Side-chain replacements in an antibody Fv against a Bacteroidales immunity protein

This site on an Immunity protein 30 domain-containing protein from Bacteroidales mixes carboxylates with aromatic rings, arginines and a polar loop. A binder has to cover the nonpolar surfaces without stripping water from charged groups and leaving them unpartnered.

Target sequence: MNTNEIISKINNANLQSQEDLQKVESDLIIQDNTLIEPLFKLLERFPFFNFGNPGNIVRYLERFANEVYVPLLYDSVRREPTEYNVWMVNRYLNTLDNTEKAEGIMILEEALQKDIDEGVKEWINDFLEEQKDE

Starting Fv: VH: QVQLVQSGAEVKKPGSSVKVSCKASGGTLTYYTISWVRQAPGQGLEWMGGIYPLTGTTNYAQKFQGRVTITADESTSTAYMELSSLRSEDTAVYYCARSRRFGFGGLDDFNVWGQGTLVTVSS VL: AIRMTQSPSSVSASVGDRVTITCRASQGIDYQLAWYQQKPGRAPKLLISTTDYLKSGVPSRFSGGGSGRGFTLTISSLQLEDFATYYCQQEYSTPYTFGQGTKVEIK

Computed backbone of the complex, before any changes:
């Protein structure tokens, strides 16, 4: 299956079961930058689906170099804050020195200003508090 | 900075019940799973079960099924664990812990713990 | 239930030593493995989530690794505050079982 066919499959996926997720995950064999945005949009389309902890989608995305991964992660949060993408920002922040955290913190603070799910707001506030205390 | 504060130590007789409370301060329980983990003296950690307060959904380790009841009161930000038909081997420190829940089925790590409640079962 | 087996059960070590603790699952758990530190009379403290993800405020001498069934916790240069009992936990399926613990004692 070529890359364009994989992208189309991701874009058309309708996740109703873990078996549906497994079908998408089975194509994630080779690291290909063109899959990053479709996979973030998959997470955004199914904000309450169980992708795992962290799960194969998150693990695939986090294997890309940060200079490729992080801008697209921040774009995902700007489009649609979800449990997974705000959690992924916090995971990234925990890898940084305090002097490097300003942009990621701003992304989370901006997400709080949006009309978003109350549970996602609670998680963002939790993450922002963790970053102050640690 | 959420803290989980548990009720005080208890001494119980065999055959009785104990109910331990776990109150959140500086945060909420609503959008988190609250789990109970016990530790017998000199022994390891044992997950007993948990609750997702938003839906009231509970999950119990099979070992405790029928003896444990976990509840939550969102108005007071307090979770409860009741263990019935106590035996001497139920002597343990009982911890509550809060974790994130992914997609109504996933679980994150236990990054916030209560201080523990010693329950001693003796005659 | 998924059985978690830690080794060794205890280790005697000196400040500055490298300590490695292993944890094996009775079935594959992907990367859903956490490590906790516990000192006497204290609640467990989360050190590492999802196999190798160091929590904020945890010293960089701690590291985790592995996948599937086999996992490690490594302390690269043991400090006085690291003498404690360490537990692994799988978070793959209920019941969320812990390893039996590894006590790290001063030599």
């Amino acid at each position: 299956m070529n890359t364009n066919e994989i992208i189309s499959k991701i874009n058309n996926a309708n996740l109703q079961s873990q078996e549906d997720l497994q079908k998408v995950e089975s194509d994630l064999i080779i690291q290909d930058n063109t899959l990053i945005e479709p996979l973030f949009k998959l997470l955004e389309r199914f904000p309450f689906f169980n992708f795992g902890n962290p799960g194969n989608i998150v693990r695939y995305l986090e294997r890309f170099a940060n200079e490729v991964y992080v801008p697209l992660l921040y774009d995902s949060v700007r489009r649609e804050p979800t449990e997974y993408n705000v959690w992924m920002v916090n995971r990234y922040l925990n890898t940084l020195d305090n002097t490097e955290k300003a942009e990621g913190i701003m992304i989370l603070e901006e997400a709080l200003q949006k009309d978003i799910d109350e549970g996602v707001k609670e998680w963002i506030n939790d993450f922002l508090e963790e970053q102050k205390d640690e | 900075q959420v803290q989980l504060v548990q009720s005080g130590a208890e001494v119980k007789k065999p055959g009785s019940s104990v109910k331990v409370s776990c109150k959140a301060s500086g945060g909420t329980l609503t959008y988190y799973t609250i789990s109970w983990v016990r530790q017998a003296p000199g022994q390891g950690l044992e997950w007993m079960g948990g609750i997702y307060p938003l839906t009231g959904t509970t999950n119990y380790a099979q070992k405790f099924q029928g003896r444990v009841t976990i509840t939550a009161d969102e108005s007071t930000s307090t979770a409860y664990m009741e263990l019935s038909s106590l035996r001497s081997e139920d002597t343990a420190v009982y911890y509550c812990a809060r974790s994130r829940r992914f997609g109504f089925g996933g679980l994150d790590d236990f990054n916030v713990w209560g201080q523990g409640t010693l329950v001693t079962v003796s005659s | 239930a998924i059985r978690m087996t830690q080794s060794p059960s205890s280790v005697s070590a000196s400040v500055g030593d490298r300590v490695t603790i292993t944890c094996r699952a009775s079935q594959g758990i992907d990367y859903q493995l956490a490590w906790y530190q516990q000192k006497p009379g204290r609640a467990p403290k989360l050190l590492i989530s999802t196999t190798d993800y160091l929590k904020s405020g945890v010293p960089s001498r701690f590291s985790g690794g592995g996948s599937g069934r086999g996992f490690t916790l490594t302390i690269s240069s043991l400090q006085l505050e690291d003498f404690a009992t360490y537990y692994c936990q799988q978070e793959y399926s209920t019941p969320y079982t812990f390893g039996q613990g590894t006590k790290v004692e001063i030599k």

All structures and binding effects here are model predictions, and experiments might show otherwise. Numbering is sequential along each chain, and binder residues are marked VH or VL.

At the start, CDR-H1 and CDR-H3 meet the target's helical stretch from Glu118 to Glu130. CDR-H3 also reaches target Tyr84 and Trp87, while VL lies against target Asn53, Arg59 and Arg91. Each trial is compared with the working design, the best so far.

Trial 1. The VL Y31N variant is predicted to bind the target worse. The CDR-L1 tyrosine rests against target Arg59, which the shorter asparagine hardly reaches, so the ring probably supplies useful surface. CDR-H3 also loses contacts with target Trp87 and Glu83. Tyrosine stays.

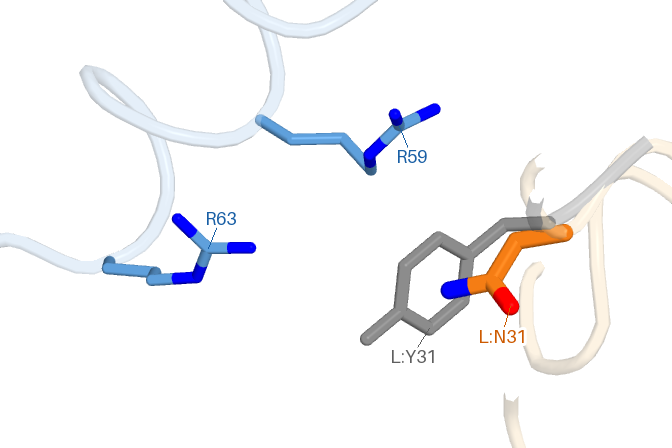
VL Y31N beside target Arg59 and Arg63, with the old side chain gray, the new one orange and target residues blue. Throughout, dashed lines are the polar contacts of just the one model drawn; the text follows the consensus of the predictions, so the two can differ.

Trial 2. The binder with VL K55M is a stronger predicted hit and becomes the working design. Neither lysine nor methionine at this CDR-L2 position keeps a lasting contact with the target, so the contacts do not explain the gain.

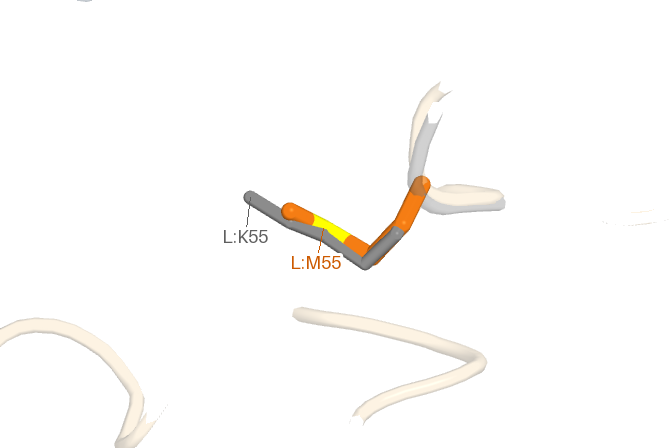
VL K55M, with no target residue near enough to draw.

Trial 3. After VH R101P/F104R, the binder shows a computed gain in affinity, and both CDR-H3 replacements are kept. Proline, like the arginine before it, only grazes target Glu83 and Trp123. VH Phe104 lies against target Asn50 and Tyr84 in the preceding model, while its successor finds no settled partner. VH Tyr31 gains a backbone hydrogen bond to target Trp123. Proline may stiffen the loop, but neither replacement can be credited alone.

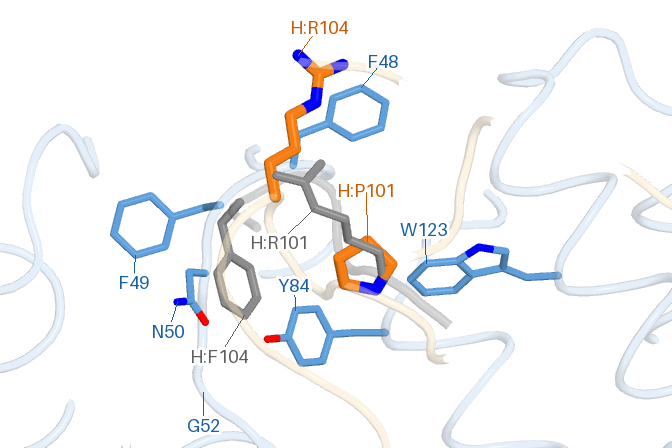
VH R101P/F104R with target Phe48, Phe49, Asn50, Gly52, Tyr84 and Trp123.

Trial 4. With VH Y32L/R98K included, the binder is expected to underperform the working design by far, and the pair is dropped. Lysine preserves the salt bridge to target Asp126. Leucine in CDR-H1 gives up the tyrosine's contact with target Trp123 and its hydrogen bonds to Asp126 and the Glu122 backbone. Neighbouring VH Tyr31 loses contacts too. The missing tyrosine is a plausible cause, though it is not isolated.

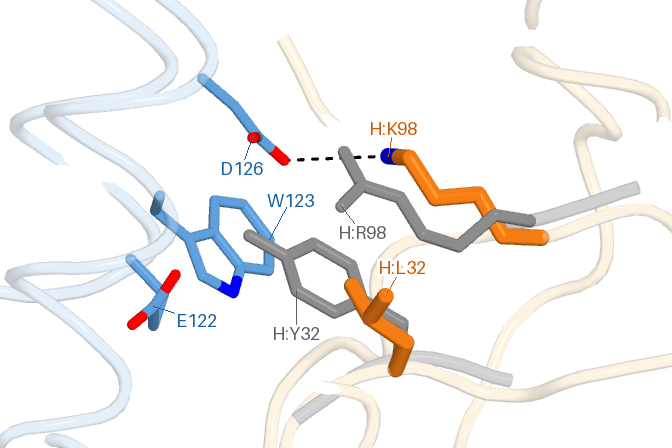
VH Y32L/R98K with target Glu122, Trp123 and Asp126.

Trial 5. When VH R100S/F102V is introduced, predicted binding declines sharply, so neither is kept. In CDR-H3, the arginine lies along target Trp123 and Phe127 and pairs with Asp126 and Glu130, while the phenylalanine sits among target Glu83, Tyr84, Trp87 and Trp123. The variant cannot be placed reliably. Shrinking both side chains presumably removes too much of the interface.

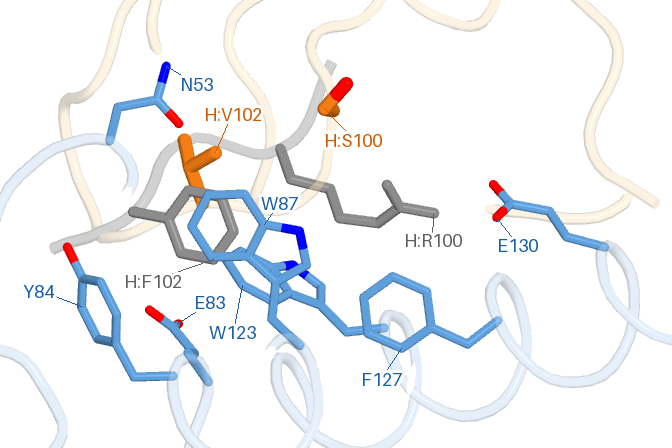
VH R100S/F102V with target residues including Tyr84, Trp87, Trp123, Phe127 and Glu130.

Trial 6. Carrying VH R98L, the modelled complex appears far less stable, and arginine stays. Leucine cannot form the salt bridge from the base of CDR-H3 to target Asp126, and no dependable binding geometry emerges. This suggests that the charge pair helps anchor the Fv.

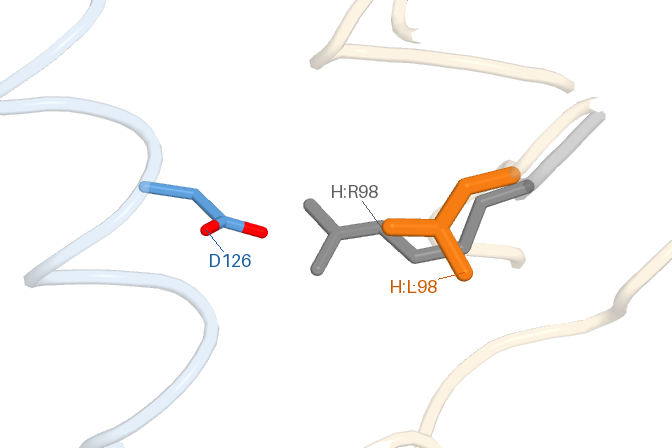
VH R98L near target Asp126, with the variant laid onto the earlier design's pose.

Trial 7. The VH D108W variant binds worse in the prediction and is set aside. The CDR-H3 aspartate only brushes target Asn53 and Trp87, and tryptophan establishes no contact, although VL Tyr53 gains a hydrogen bond to target Asn94. The bulky indole may disturb the loop, but the contacts leave the cause unclear.

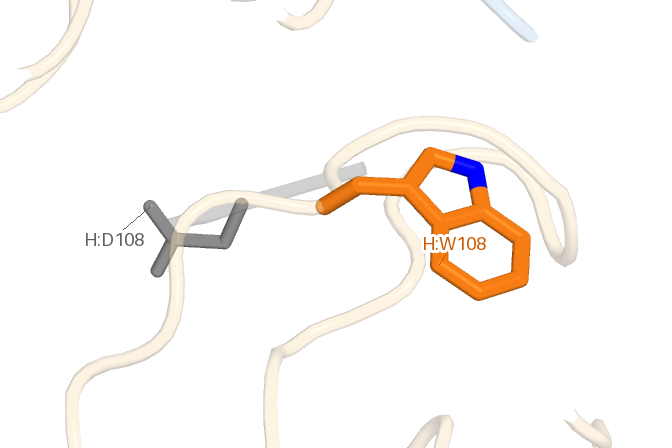
VH D108W, with the old binder laid onto the new pose and no target residue near enough to draw.

Trial 8. The binder with VH F102L is a stronger computed hit and is carried forward. Leucine retains the contacts with target Tyr84, Trp87 and Trp123, and touches Asn53 in place of Glu83. A branched aliphatic side chain may fit among these rings more comfortably than another rigid ring.

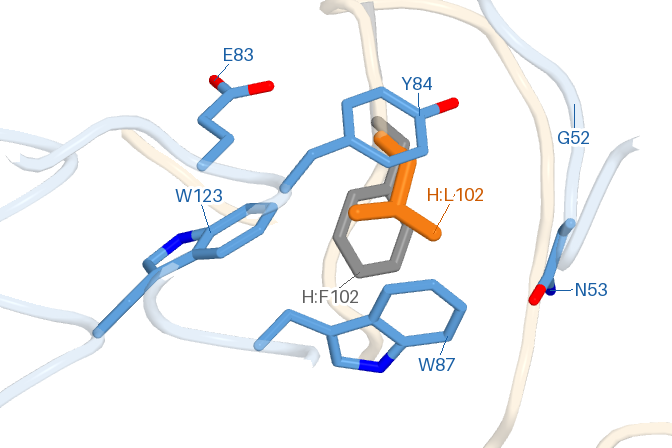
VH F102L with target Gly52, Asn53, Glu83, Tyr84, Trp87 and Trp123.

Trial 9. After VL T50E, the binder shows a large loss in predicted affinity, and threonine stays. Both residues at this CDR-L2 position touch target Asn53 and Pro54, but the hydrogen bond to Arg91 gives way to a backbone hydrogen bond with Arg59. VH also loses contacts with target Asp126 and Glu130. Glutamate forms no salt bridge with either arginine, and its length and charge may shift the Fv.

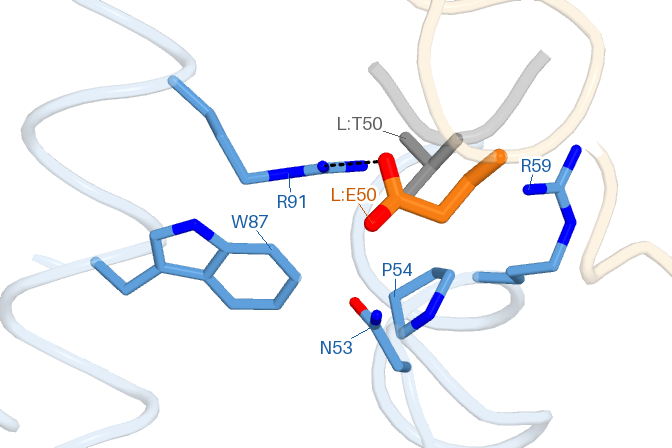
VL T50E with target Asn53, Pro54, Arg59, Trp87 and Arg91.

Trial 10. With VH R104N/VL Q32Y included, the binder is expected to fall far behind, and both are discarded. In the working design, VH Arg104 now touches target Phe48 and forms salt bridges with Glu83 and Asp117. Asparagine offers only a hydrogen bond between its backbone and that of Phe48. The new CDR-L1 tyrosine meets target Asn53 as glutamine does. VH Leu102 loses target Tyr84, and CDR-L2 hydrogen bonds rearrange. Lost charge pairing may contribute, but either replacement could be responsible.

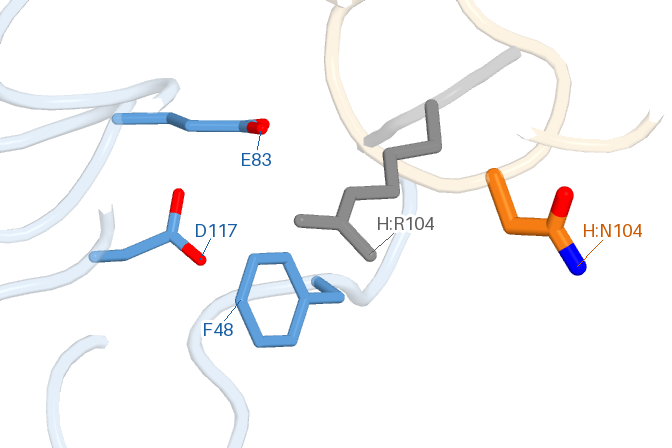
VH R104N with target Phe48, Glu83 and Asp117.

Trial 11. When VL E91F is introduced, modelled binding improves, and the replacement is kept. The CDR-L3 glutamate scarcely reaches target Asn53, whereas phenylalanine rests against it. A neutral ring probably covers this loop better than a carboxylate. Elsewhere, contacts form from VH Gln1, VH Leu102 and VL Tyr31 to target Glu129, Glu83 and Arg59, respectively, while VH Arg104 loses its salt bridge to target Glu83.

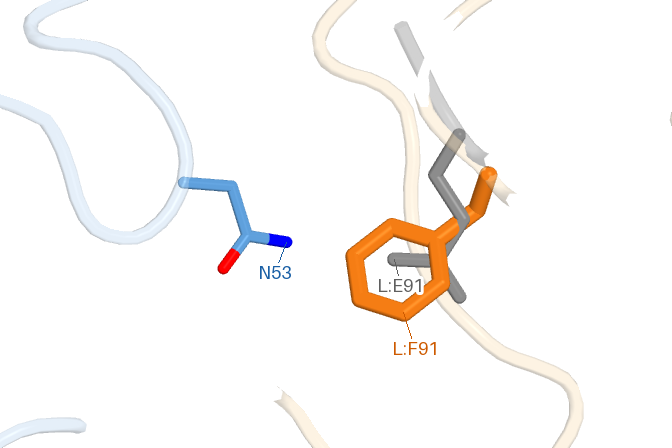
VL E91F with target Asn53.

Trial 12. Carrying VH R104Y, the predicted complex appears much less stable, so arginine remains. Tyrosine loses the contact with target Phe48 and gains no other, and VL Tyr53 loses a hydrogen bond to target Glu62. A flexible cation may suit the nearby carboxylates better than phenylalanine, asparagine or tyrosine, although its salt bridges vary between models.

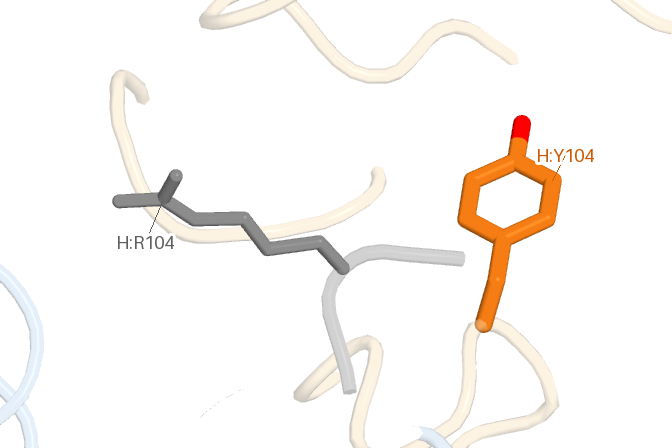
VH R104Y, with the old binder laid onto the new pose and no target residue close enough to show.

Trial 13. The VH T28V/Y32A variant is predicted to bind far worse and is dropped. In CDR-H1, valine still touches target Glu122 and adds a backbone hydrogen bond to it, but alanine loses the tyrosine's hold on Glu122 and Trp123. VH Tyr31 and VH Pro101 also lose contacts, and gains at target Glu83 and Glu134 do not compensate. Suspicion again falls on removing the tyrosine, without clearing valine.

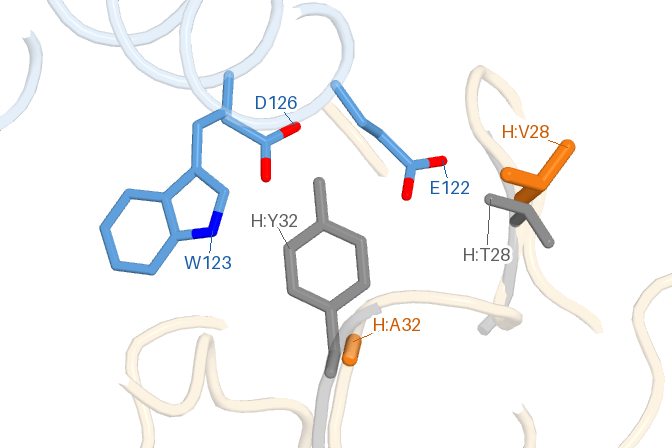
VH T28V/Y32A with target Glu122, Trp123 and Asp126.

Trial 14. The binder with VH Y31T is a much weaker predicted hit and is not kept. Tyrosine spans target Glu118, Gly119 and Glu122 and makes a backbone hydrogen bond to Trp123. Threonine only hydrogen-bonds to Glu122, while contacts elsewhere are both gained and lost. The broad ring probably fills the space that glycine leaves on the helix.

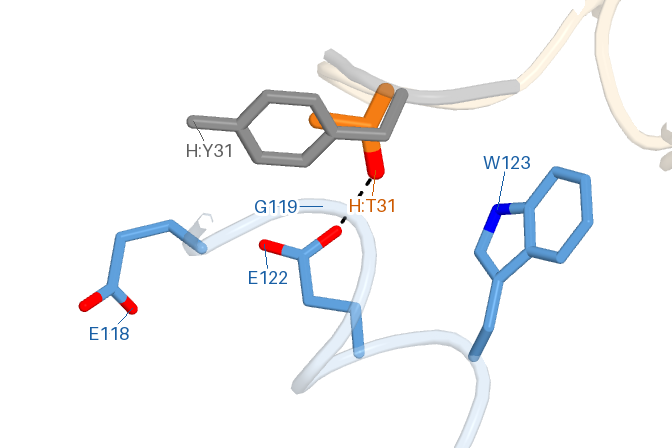
VH Y31T with target Glu118, Gly119, Glu122 and Trp123.

Trial 15. After VH Y32R, computed affinity falls steeply, and tyrosine stays. Tyrosine leans on target Trp123 and bonds to the Glu122 backbone, whereas the arginine variant has no trustworthy placement. This single replacement supports a need for the phenol, for which positive charge seems no substitute even beside an acidic helix.

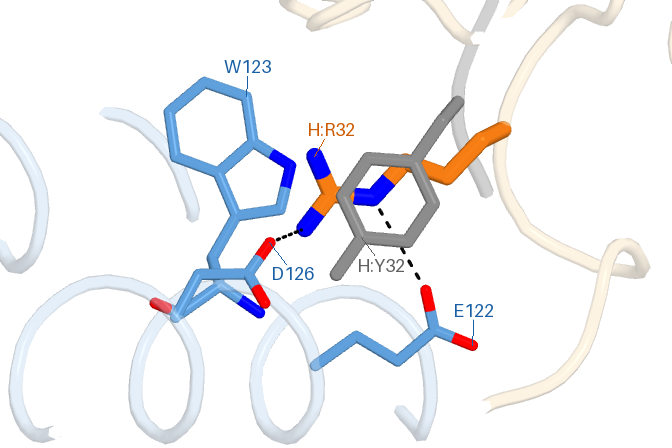
VH Y32R with target Glu122, Trp123 and Asp126.

Trial 16. With VH R100Y/VL Y53L included, the binder is expected to outbind the working design, and both are kept. VH Tyr100 still lies on target Trp123 and Phe127, with hydrogen bonds replacing the salt bridges to Asp126 and Glu130. VL Leu53 keeps contact with target Arg91 but gives up the hydrogen bond to Glu62. VL Ser56 gains a hydrogen bond to target Lys101, and VH Asn111 loses one to target Glu130. A phenol may suit the mixed aromatic and acidic patch, but each replacement's share is unknown.

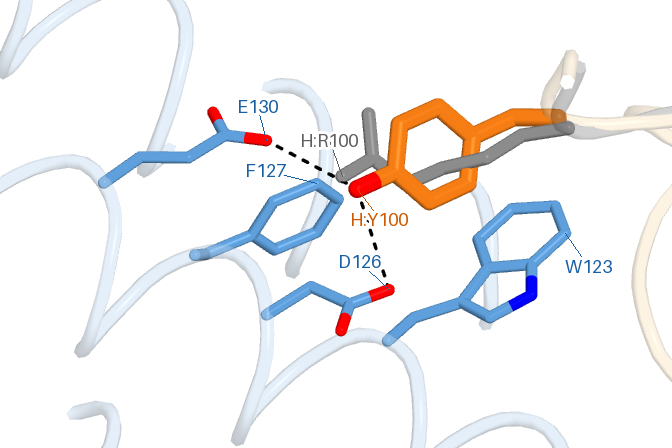
VH R100Y with target Trp123, Asp126, Phe127 and Glu130.

The best design overall carries VH R100Y/R101P/F102L/F104R and VL Y53L/K55M/E91F. It is predicted to bind far better than the starting Fv, with a confidently modelled interface.

Final Fv: VH: QVQLVQSGAEVKKPGSSVKVSCKASGGTLTYYTISWVRQAPGQGLEWMGGIYPLTGTTNYAQKFQGRVTITADESTSTAYMELSSLRSEDTAVYYCARSYPLGRGGLDDFNVWGQGTLVTVSS VL: AIRMTQSPSSVSASVGDRVTITCRASQGIDYQLAWYQQKPGRAPKLLISTTDLLMSGVPSRFSGGGSGRGFTLTISSLQLEDFATYYCQQFYSTPYTFGQGTKVEIK

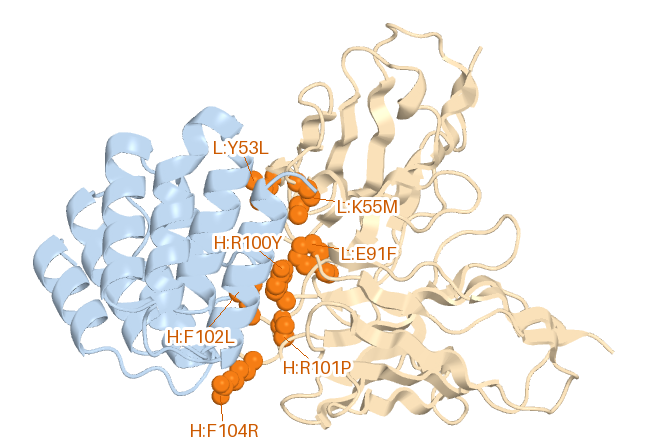
The whole final complex, with the target pale blue, the binder pale orange and side chains that differ from the start as orange spheres.

Along the target's acidic helix, the predictions favor tyrosines at VH 31 and 32 and an arginine at VH 98 paired with target Asp126. They favor a large hydrogen-bond donor at VH 100, tyrosine or arginine, that can also cover target Trp123 and Phe127. Leucine suits VH 102 among the target's aromatic rings, and arginine suits VH 104, here alongside VH Pro101. In VL, the preferred residues are Tyr31 against target Arg59, a small polar Thr50 near target Arg91, Phe91 against target Asn53 and, for unclear reasons, Met55. The predictions argue against shrinking the CDR-H1 tyrosines, shortening VH 100 and 102 together, placing tyrosine at VH 104 or tryptophan at VH 108, and adding charge at VH 32 or VL 50 merely because an opposite charge lies nearby.